Designing a minibinder against an archaeal Roadblock/LAMTOR2 protein

The target was a Roadblock/LAMTOR2 domain-containing protein, or possibly one domain of it, from a Candidatus Helarchaeota archaeon.

Target sequence: MRKSEVINKGKLYDRILSKIIRKMSTGSVMLLNNDGLKIAEKTCGFNDSDGIWGSANRLLNAGEHAISELSIRKSQFVNQIFESENYLLMVGPINQDISYAILSSKVNKLSLGMLRLCAQNLREQVNDVDSS

Starting binder sequence: MADIKYIEQDIRLSKDSEEYKEIRKNPNDPKVAEKIAKRVAKSLVKDLFGDEFDDLKMRAQFKKVSDNEFAVEVNLEDEDGRKAIIKVIIDLEE

In silico complex, binder last:
């Protein structure tokens, strides 16, 4: 992959994440690679995103592990939603190389249904970028 | 468990699996779906809360949502009476 193609994908990811983060006063949206490293991130209302990144990775790993423990042929992890008193965190795979995390404060007043739609749109748009 | 109120995990069953075939054969029988959901819940509890949560009470409630979608809510209670819900959504591959 040429250096200019890598930079172009990064800008496209940032634009996709910006559409979601605009719906929030406090939250974070990120893309992660297979090694658990952050590819792209948009965060608002927090000073430090490292704790958010760690939590998203922990949930992704737990979800994948739970599926592997089933020993059911070719079953796959689709989504995981974690709800605490003040936050909703949604995580899941996008493709073989990329996963997503969406953290939303409950002050944003985004429903689980709205978050699921955001995740579906994110998955579709990132896959469009990756297939280009 | 103190911070977690609700976990939802979506999984997709392959056409090739015996579990897919059994659910298709008897779509209102909760046995296979509840077995899957309890195993998922046990794995998630171990990974997120550690190995020290012995003797969790797990109670499952099954619902056929559509021809291809089944939901099982696993209600968890520890020795101290703390509660959480793990909902497992099972999608059958078309």
């Amino acid at each position: 992959m040429r250096k200019s193609e890598v930079i172009n994908k990064g800008k496209l990811y940032d634009r996709i994440l910006s559409k979601i983060i605009r719906k929030m006063s406090t939250g974070s949206v990120m893309l992660l690679n297979n090694d658990g490293l952050k590819i792209a991130e948009k965060t608002c209302g927090f000073n430090d995103s490292d704790g958010i990144w760690g939590s998203a990775n922990r949930l992704l790993n737990a979800g994948e592990h739970a599926i592997s423990e089933l020993s059911i042929r070719k079953s796959q992890f689709v989504n995981q939603i974690f709800e605490s008193e003040n936050y909703l965190l949604m995580v899941g795979p996008i493709n073989q190389d990329i996963s997503y995390a969406i953290l939303s404060s409950k002050v944003n007043k985004l429903s689980l249904g709205m978050l699921r739609l955001c995740a579906q749109n994110l998955r579709e748009q990132v896959n469009d970028v990756d297939s280009s | 468990m103190a911070d977690i109120k609700y976990i939802e995990q979506d999984i997709r069953l392959s056409k090739d699996s015996e579990e897919y075939k059994e659910i298709r054969k008897n779509p209102n029988d909760p046995k296979v779906a509840e077995k899957i959901a309890k195993r998922v819940a046990k794995s998630l509890v171990k990974d997120l809360f550690g190995d020290e949560f012995d003797d969790l009470k797990m109670r499952a409630q099954f619902k056929k949502v559509s021809d291809n979608e089944f939901a099982v809510e696993v209600n968890l209670e520890d020795e101290d009476g703390r509660k959480a819900i793990i909902k497992v959504i099972i999608d059958l591959e078309e």

All structures and outcomes were computed, with changes in binding judged by a predictive score rather than by experiment.

The first candidate carried D3Y, in a loop near the binder's N-terminus, where Asp3 only grazed the target's Glu83, Ser84 and Glu85. By the score, it was level with the starting sequence, which remained the working design. Tyr3 brushed the same residues just as lightly. An aromatic ring needs a surface to lie against, and this one apparently found none.

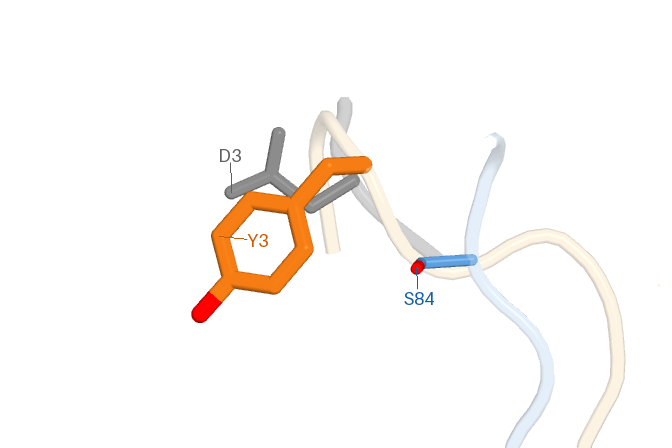
D3Y near the target's Ser84, with the old side chain in gray, the new one in orange and target residues in blue. Only one of the repeated predictions is pictured each time, with dashes for its possible hydrogen bonds; only those that persist from model to model count as bonds in the text.

S14N altered the loop after the binder's first strand, where Ser14 rested against the target's Lys74. The score did not separate this candidate from the working design, and it was set aside. Asn14 leaned on the same lysine, so one small polar residue seemed to serve as well as another.

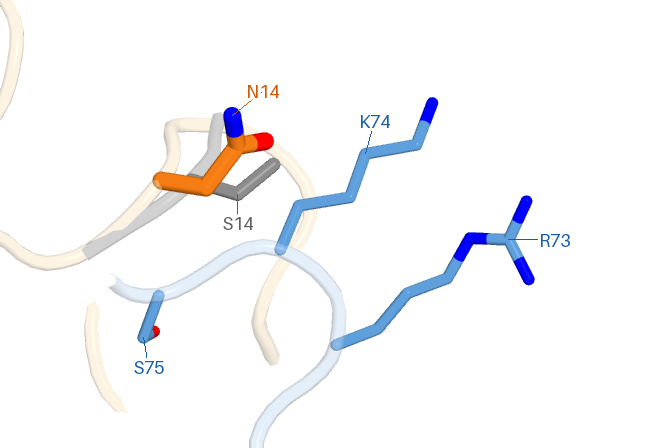
S14N beside the target's Arg73, Lys74 and Ser75.

D47E/L48M changed two neighbors in the binder's second helix. Asp47 lay against the target's Ala62 and His65 and hydrogen-bonded to the histidine, while Leu48 touched Leu59 and Ala62 and made a backbone hydrogen bond to Arg58. The pair was inferior by the score and was dropped. Glu47 kept only Ala62, and Met48 lay against Leu59 and Phe82 without the bond to Arg58. The binder's Asp10, Glu19 and Val40 also lost contacts. The longer side chains may have unsettled the helix, but neither could be blamed individually.

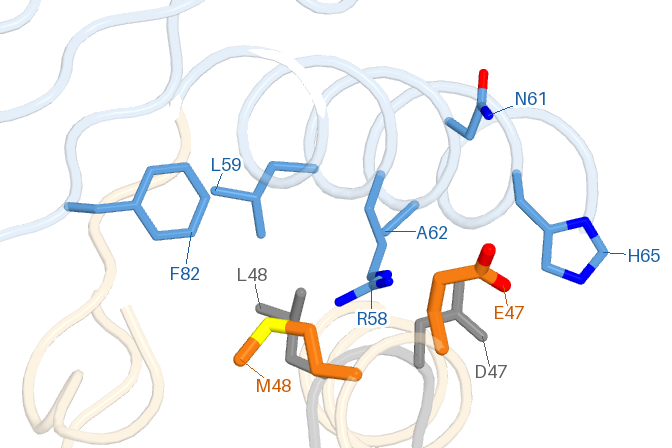
D47E/L48M among the target's Arg58, Leu59, Asn61, Ala62, His65 and Phe82.

L48R replaced the same leucine on its own, at its seat on the target's Leu59 and Ala62. This candidate scored as inferior to the working design. Arg48 retained the backbone bond to Arg58 but gave up both nonpolar contacts, and the binder's Asp47 came away from His65. A charged side chain probably suited this hydrophobic patch poorly, especially with a target arginine close by.

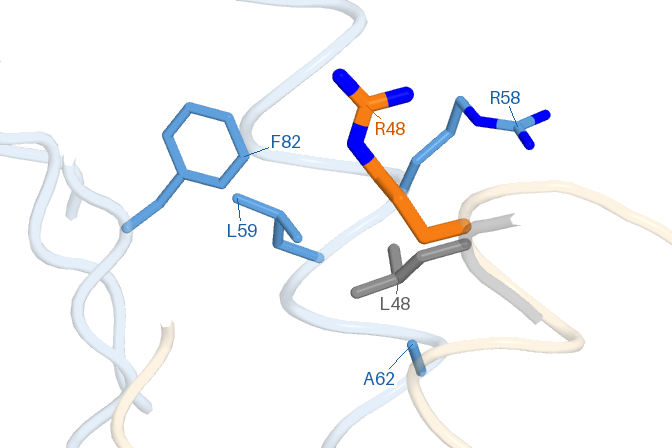
L48R with the target's Arg58, Leu59, Ala62 and Phe82.

In the binder's first strand, L13A shortened a leucine that touched the target's Ile72. The result was a tie by the score, and the leucine stayed. Ala13 made only glancing contact with the target's Ser75, and the binder's Ile36 also lost touch with Ile72. These contacts with Ile72 therefore appeared dispensable here.

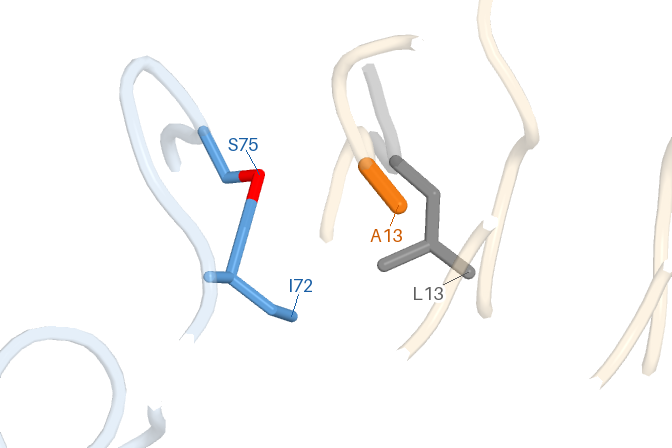
L13A near the target's Ile72 and Ser75.

D3E returned to the binder's Asp3 and its faint contact with target residues 83 to 85. It was neither superior nor inferior by the score, and was not kept. Glu3 brought its negative charge near the target's Glu85 at no evident cost. Together with the tyrosine result, this suggested a position outside the effective interface.

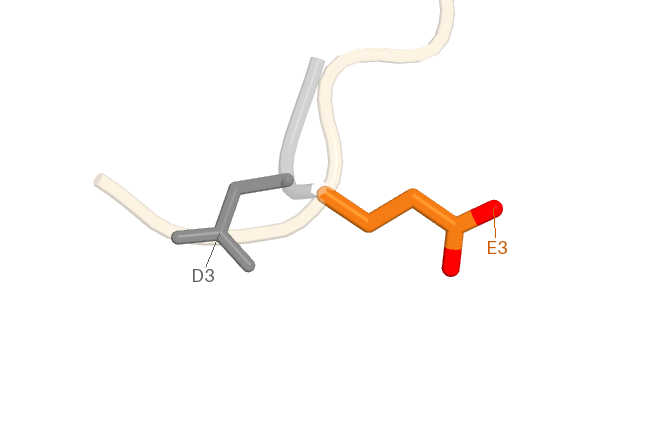
D3E, with no target residue close enough to be drawn.

D10T lay in the binder's first strand. Asp10 formed backbone hydrogen bonds with Val78 and Asn79 in a target strand and also rested against both. By the score this candidate was far superior, and it became the working design. Thr10 preserved the backbone pairing and the Val78 contact while adding a hydrogen bond to Asn79. Threonine branches at its beta carbon and favors strands much more than aspartate does, so it plausibly steadied the pairing. It also spared the interface a charge beside a nonpolar valine.

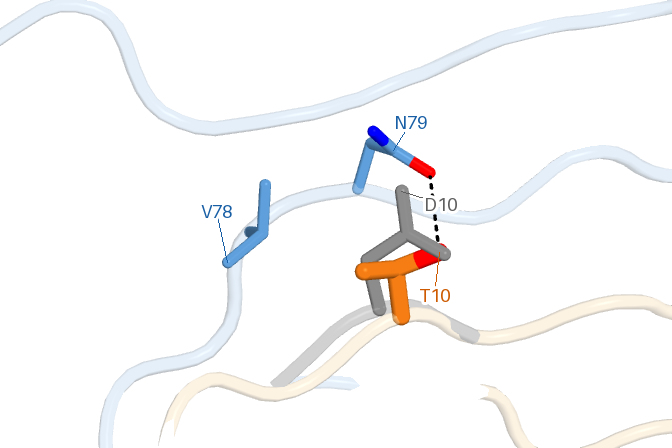
D10T against the target's Val78 and Asn79.

On that background, E19V changed a residue in the binder's first helix that touched the target's Ile72. The score was essentially unchanged, so Glu19 was retained. Val19 still met Ile72, while the binder's Arg39 lost a hydrogen bond to the backbone of the target's Leu70. A more hydrophobic partner for Ile72 seemed to offer no net benefit.

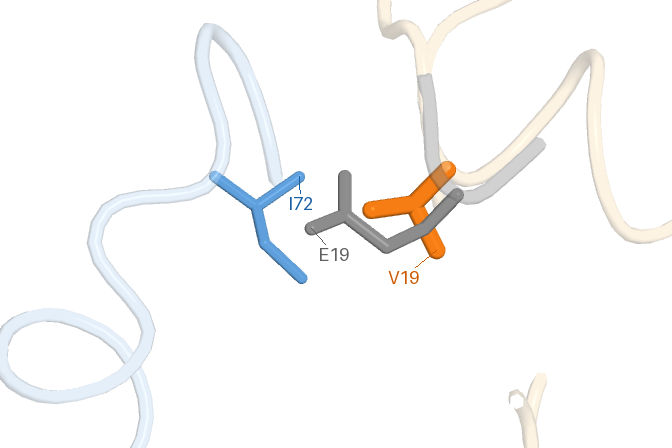
E19V next to the target's Ile72.

S14D/E19D placed aspartates at two binder positions, where Ser14 had touched the target's Lys74 and Glu19 its Ile72. The combination proved inferior by the score and was discarded. Both contacts survived. The bond from the binder's Arg39 to the target's Leu70 disappeared, but that had also happened with E19V without penalty. The contacts thus left the decline unexplained, and it could not be assigned to either substitution.

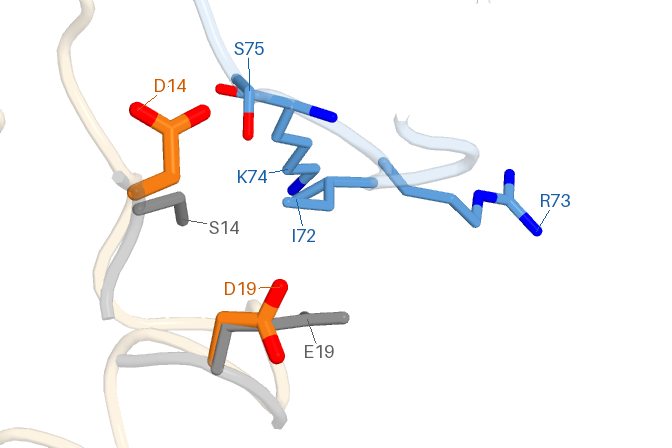
S14D/E19D with the target's Ile72, Arg73, Lys74 and Ser75.

D47V put a nonpolar residue in place of the binder aspartate that touched the target's Ala62 and His65 and hydrogen-bonded to the latter. The candidate scored about the same as the working design and was not adopted. Val47 covered both residues without the hydrogen bond. That bond was evidently replaceable, and contact with the histidine may have mattered more than polarity.

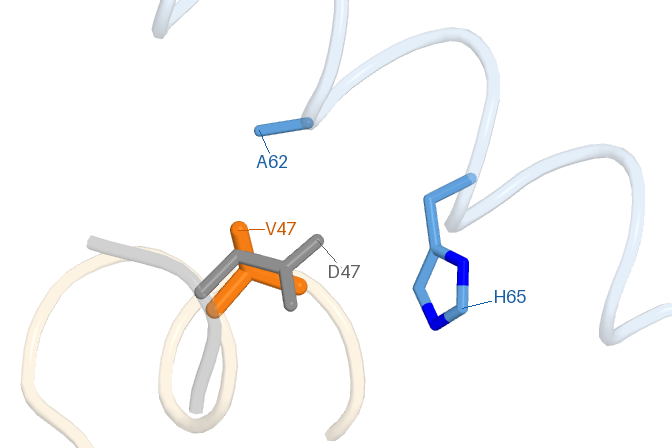
D47V against the target's Ala62 and His65.

S43V sat one turn earlier in the binder's second helix. In the working design, Ser43 touched the target's Ala66 and hydrogen-bonded to Glu69. The score rated this candidate superior, and Val43 was carried forward with Thr10. The valine lost the hydrogen bond but spread across His65, Ala66 and Glu69 of the target helix. Broader nonpolar contact likely outweighed that bond, as well as a backbone bond lost between the binder's Lys5 and the target's Glu83.

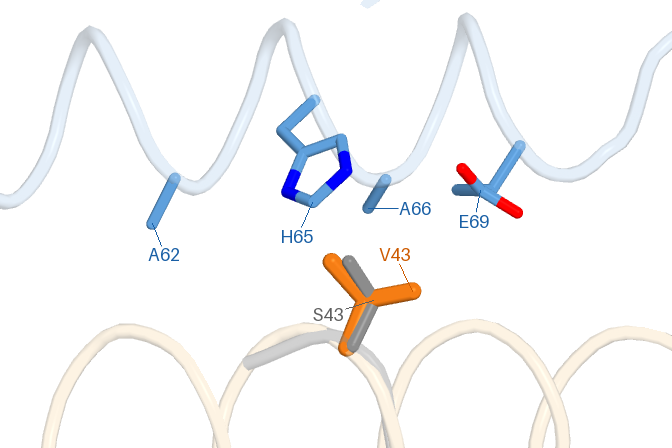
S43V facing the target's Ala62, His65, Ala66 and Glu69.

V40A trimmed another side chain on that helical face, where the binder's Val40 nestled against the target's Ala66 and Leu70. It came out inferior by the score, and the valine stayed. Ala40 scarcely reached either residue, and the binder's Gln9 lost its contacts with the target's Phe77 and Gln80. Lys5 of the binder gained contacts at target residues 83 to 85, but these apparently could not make up for a gap between the helices.

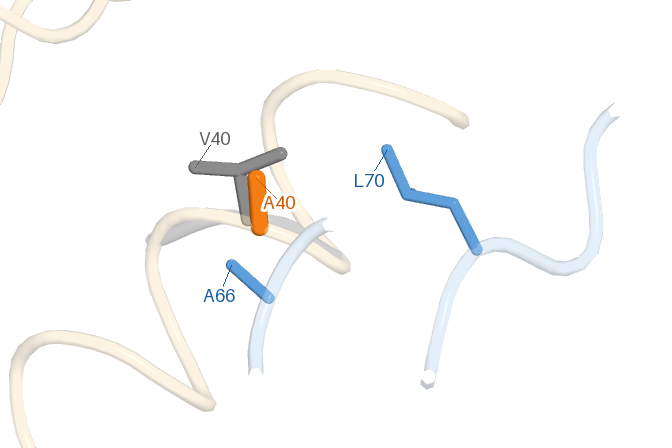
V40A opposite the target's Ala66 and Leu70.

L44M exchanged the binder's Leu44, which bore on the target's Ala62, for a more flexible hydrophobic residue. The methionine candidate was inferior by the score and went no further. Met44 touched the target's Gln80 instead of Ala62. Hydrophobicity alone seemed insufficient, and leucine's branched shape probably fitted the target helix more closely.

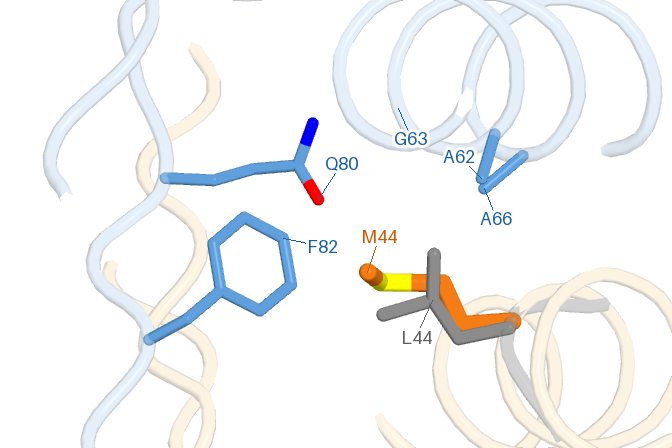
L44M among the target's Ala62, Gly63, Ala66, Gln80 and Phe82.

Q9A removed most of a well-connected side chain in the binder's first strand. Gln9 touched the target's Phe77 and hydrogen-bonded to Gln80 and to the backbone of Gly63. The score showed no real difference, and the working design kept its glutamine. Ala9 only skimmed the target's Asn79 and Gln80. Hydrogen bonds at an interface replace bonds to water, which may be why these contributed little on balance.

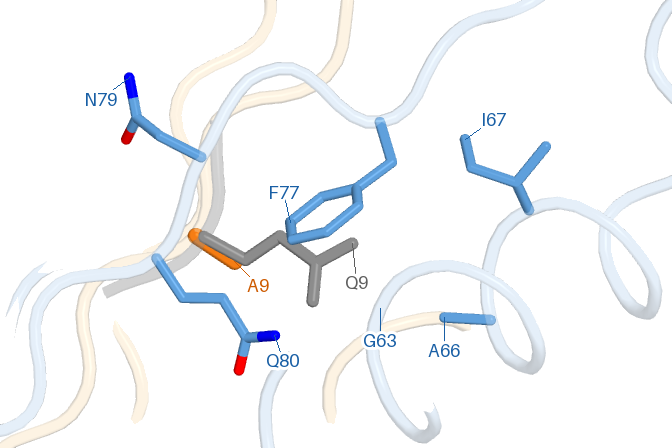
Q9A with the target's Gly63, Ala66, Ile67, Phe77, Asn79 and Gln80.

Y6R/R39K combined substitutions in the binder's first strand and second helix. Tyr6 lay against the target's Glu83 and paired with its backbone, while Arg39 touched Leu70 and hydrogen-bonded to the backbone of Glu69 and Leu70. Superior by the score, this candidate became the working design. Arg6 kept both interactions with Glu83, Lys39 kept only the contact with Leu70, and the binder's Phe49 newly met the target's Phe82. A positive charge near Glu83 may have helped, although no salt bridge appeared, as may the new aromatic contact. Neither substitution was tried alone, so the credit belonged to the pair.

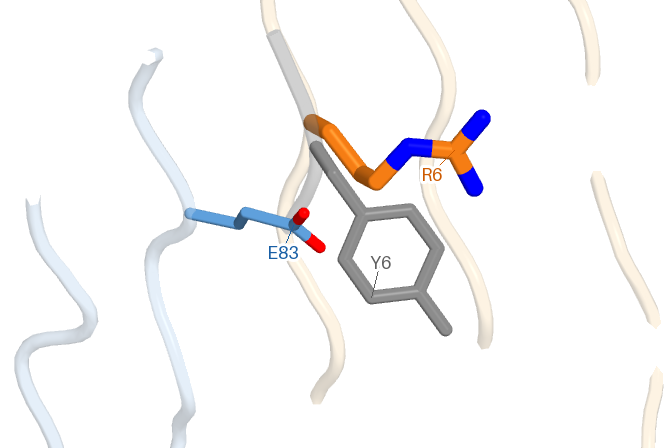
The Y6R substitution beside the target's Glu83.

Q9P revisited the binder's Gln9, which now touched the target's Gly63 and Phe77 and still hydrogen-bonded to Gly63 and Gln80. By the score it was inferior, and it was rejected. Pro9 touched only Gln80, which the binder's Leu44 also reached, and the contact between Phe49 and the target's Phe82 vanished. Since alanine had been tolerated, losing the glutamine side chain was an unlikely cause. Proline lacks an amide hydrogen and restricts the backbone, so it probably distorted the pairing strand.

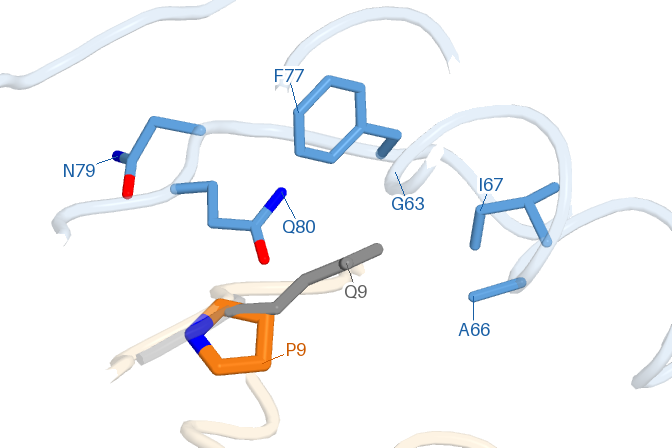
Q9P with the target's Gly63, Ala66, Ile67, Phe77, Asn79 and Gln80.

D16E lengthened a binder loop residue that formed a salt bridge with the target's Lys74. The two designs were comparable by the score, so Asp16 remained. Glu16 bridged to both Arg73 and Lys74 and lay against the lysine. Salt bridges between loops are often weakened by surrounding water, which could explain why an extra one brought no gain.

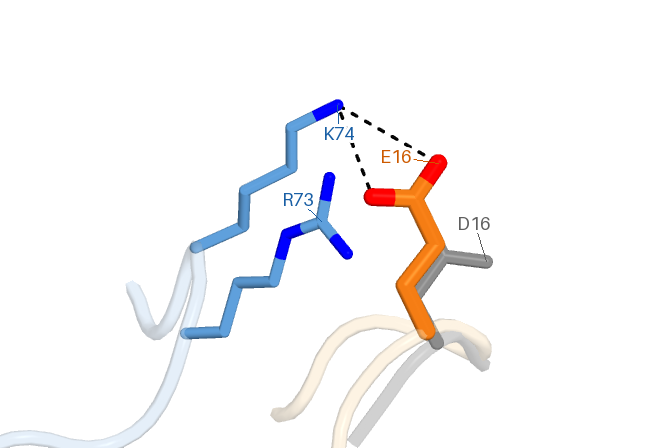
D16E near the target's Arg73 and Lys74.

I36F introduced an aromatic ring into the binder's second helix, where Ile36 touched the target's Leu70 and Ile72. This candidate was far inferior by the score and was not retained. Phe36 reached only Ile72. The binder's Leu13 and Glu19 lost that same residue and Val40 lost Ala66, although Ser14 gained a backbone bond to the target's Ser75. Losing Ile72 contacts had been harmless in L13A, so the likelier problem was a bulky ring prying the helix away from Leu70 and Ala66.

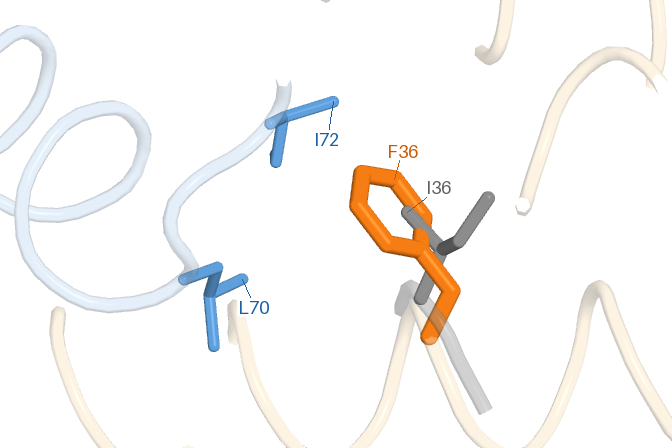
I36F against the target's Leu70 and Ile72.

The best design overall carried Y6R/D10T/R39K/S43V. It was far superior to the starting binder by the score, and its interface was predicted with confidence.

Final binder sequence: MADIKRIEQTIRLSKDSEEYKEIRKNPNDPKVAEKIAKKVAKVLVKDLFGDEFDDLKMRAQFKKVSDNEFAVEVNLEDEDGRKAIIKVIIDLEE

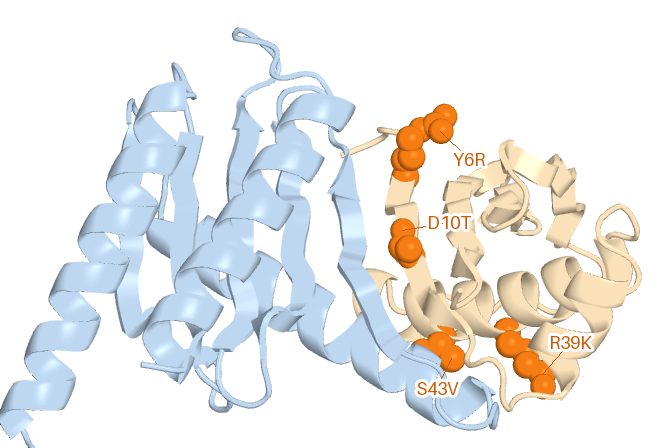
The final complex, with the target in pale blue, the binder in pale orange and the side chains that differ from the start as orange spheres.

The predictions favored a binder that paired one strand with the target's strand from Gln76 to Glu83, through backbone bonds at binder positions 6, 8, 10 and 12. Threonine at position 10, opposite the target's Val78 and Asn79, gave the largest predicted gain. Position 9 accepted glutamine or alanine but not proline. Arginine at 6 and lysine at 39 were favored together, with their separate contributions unknown.

Against the target helix from Leu59 to Leu70, the predictions favored closely fitted aliphatic side chains: binder Ile36, Val40, Val43, Leu44 and Leu48, with either aspartate or valine at 47. Size and shape appeared to matter as much as hydrophobicity. The choices to avoid were an aromatic ring at 36, alanine at 40, methionine at 44 and arginine at 48, along with the pairs D47E/L48M and S14D/E19D. Single substitutions at binder positions 3, 13, 14, 16 and 19 made little difference to predicted binding, even when they added a salt bridge.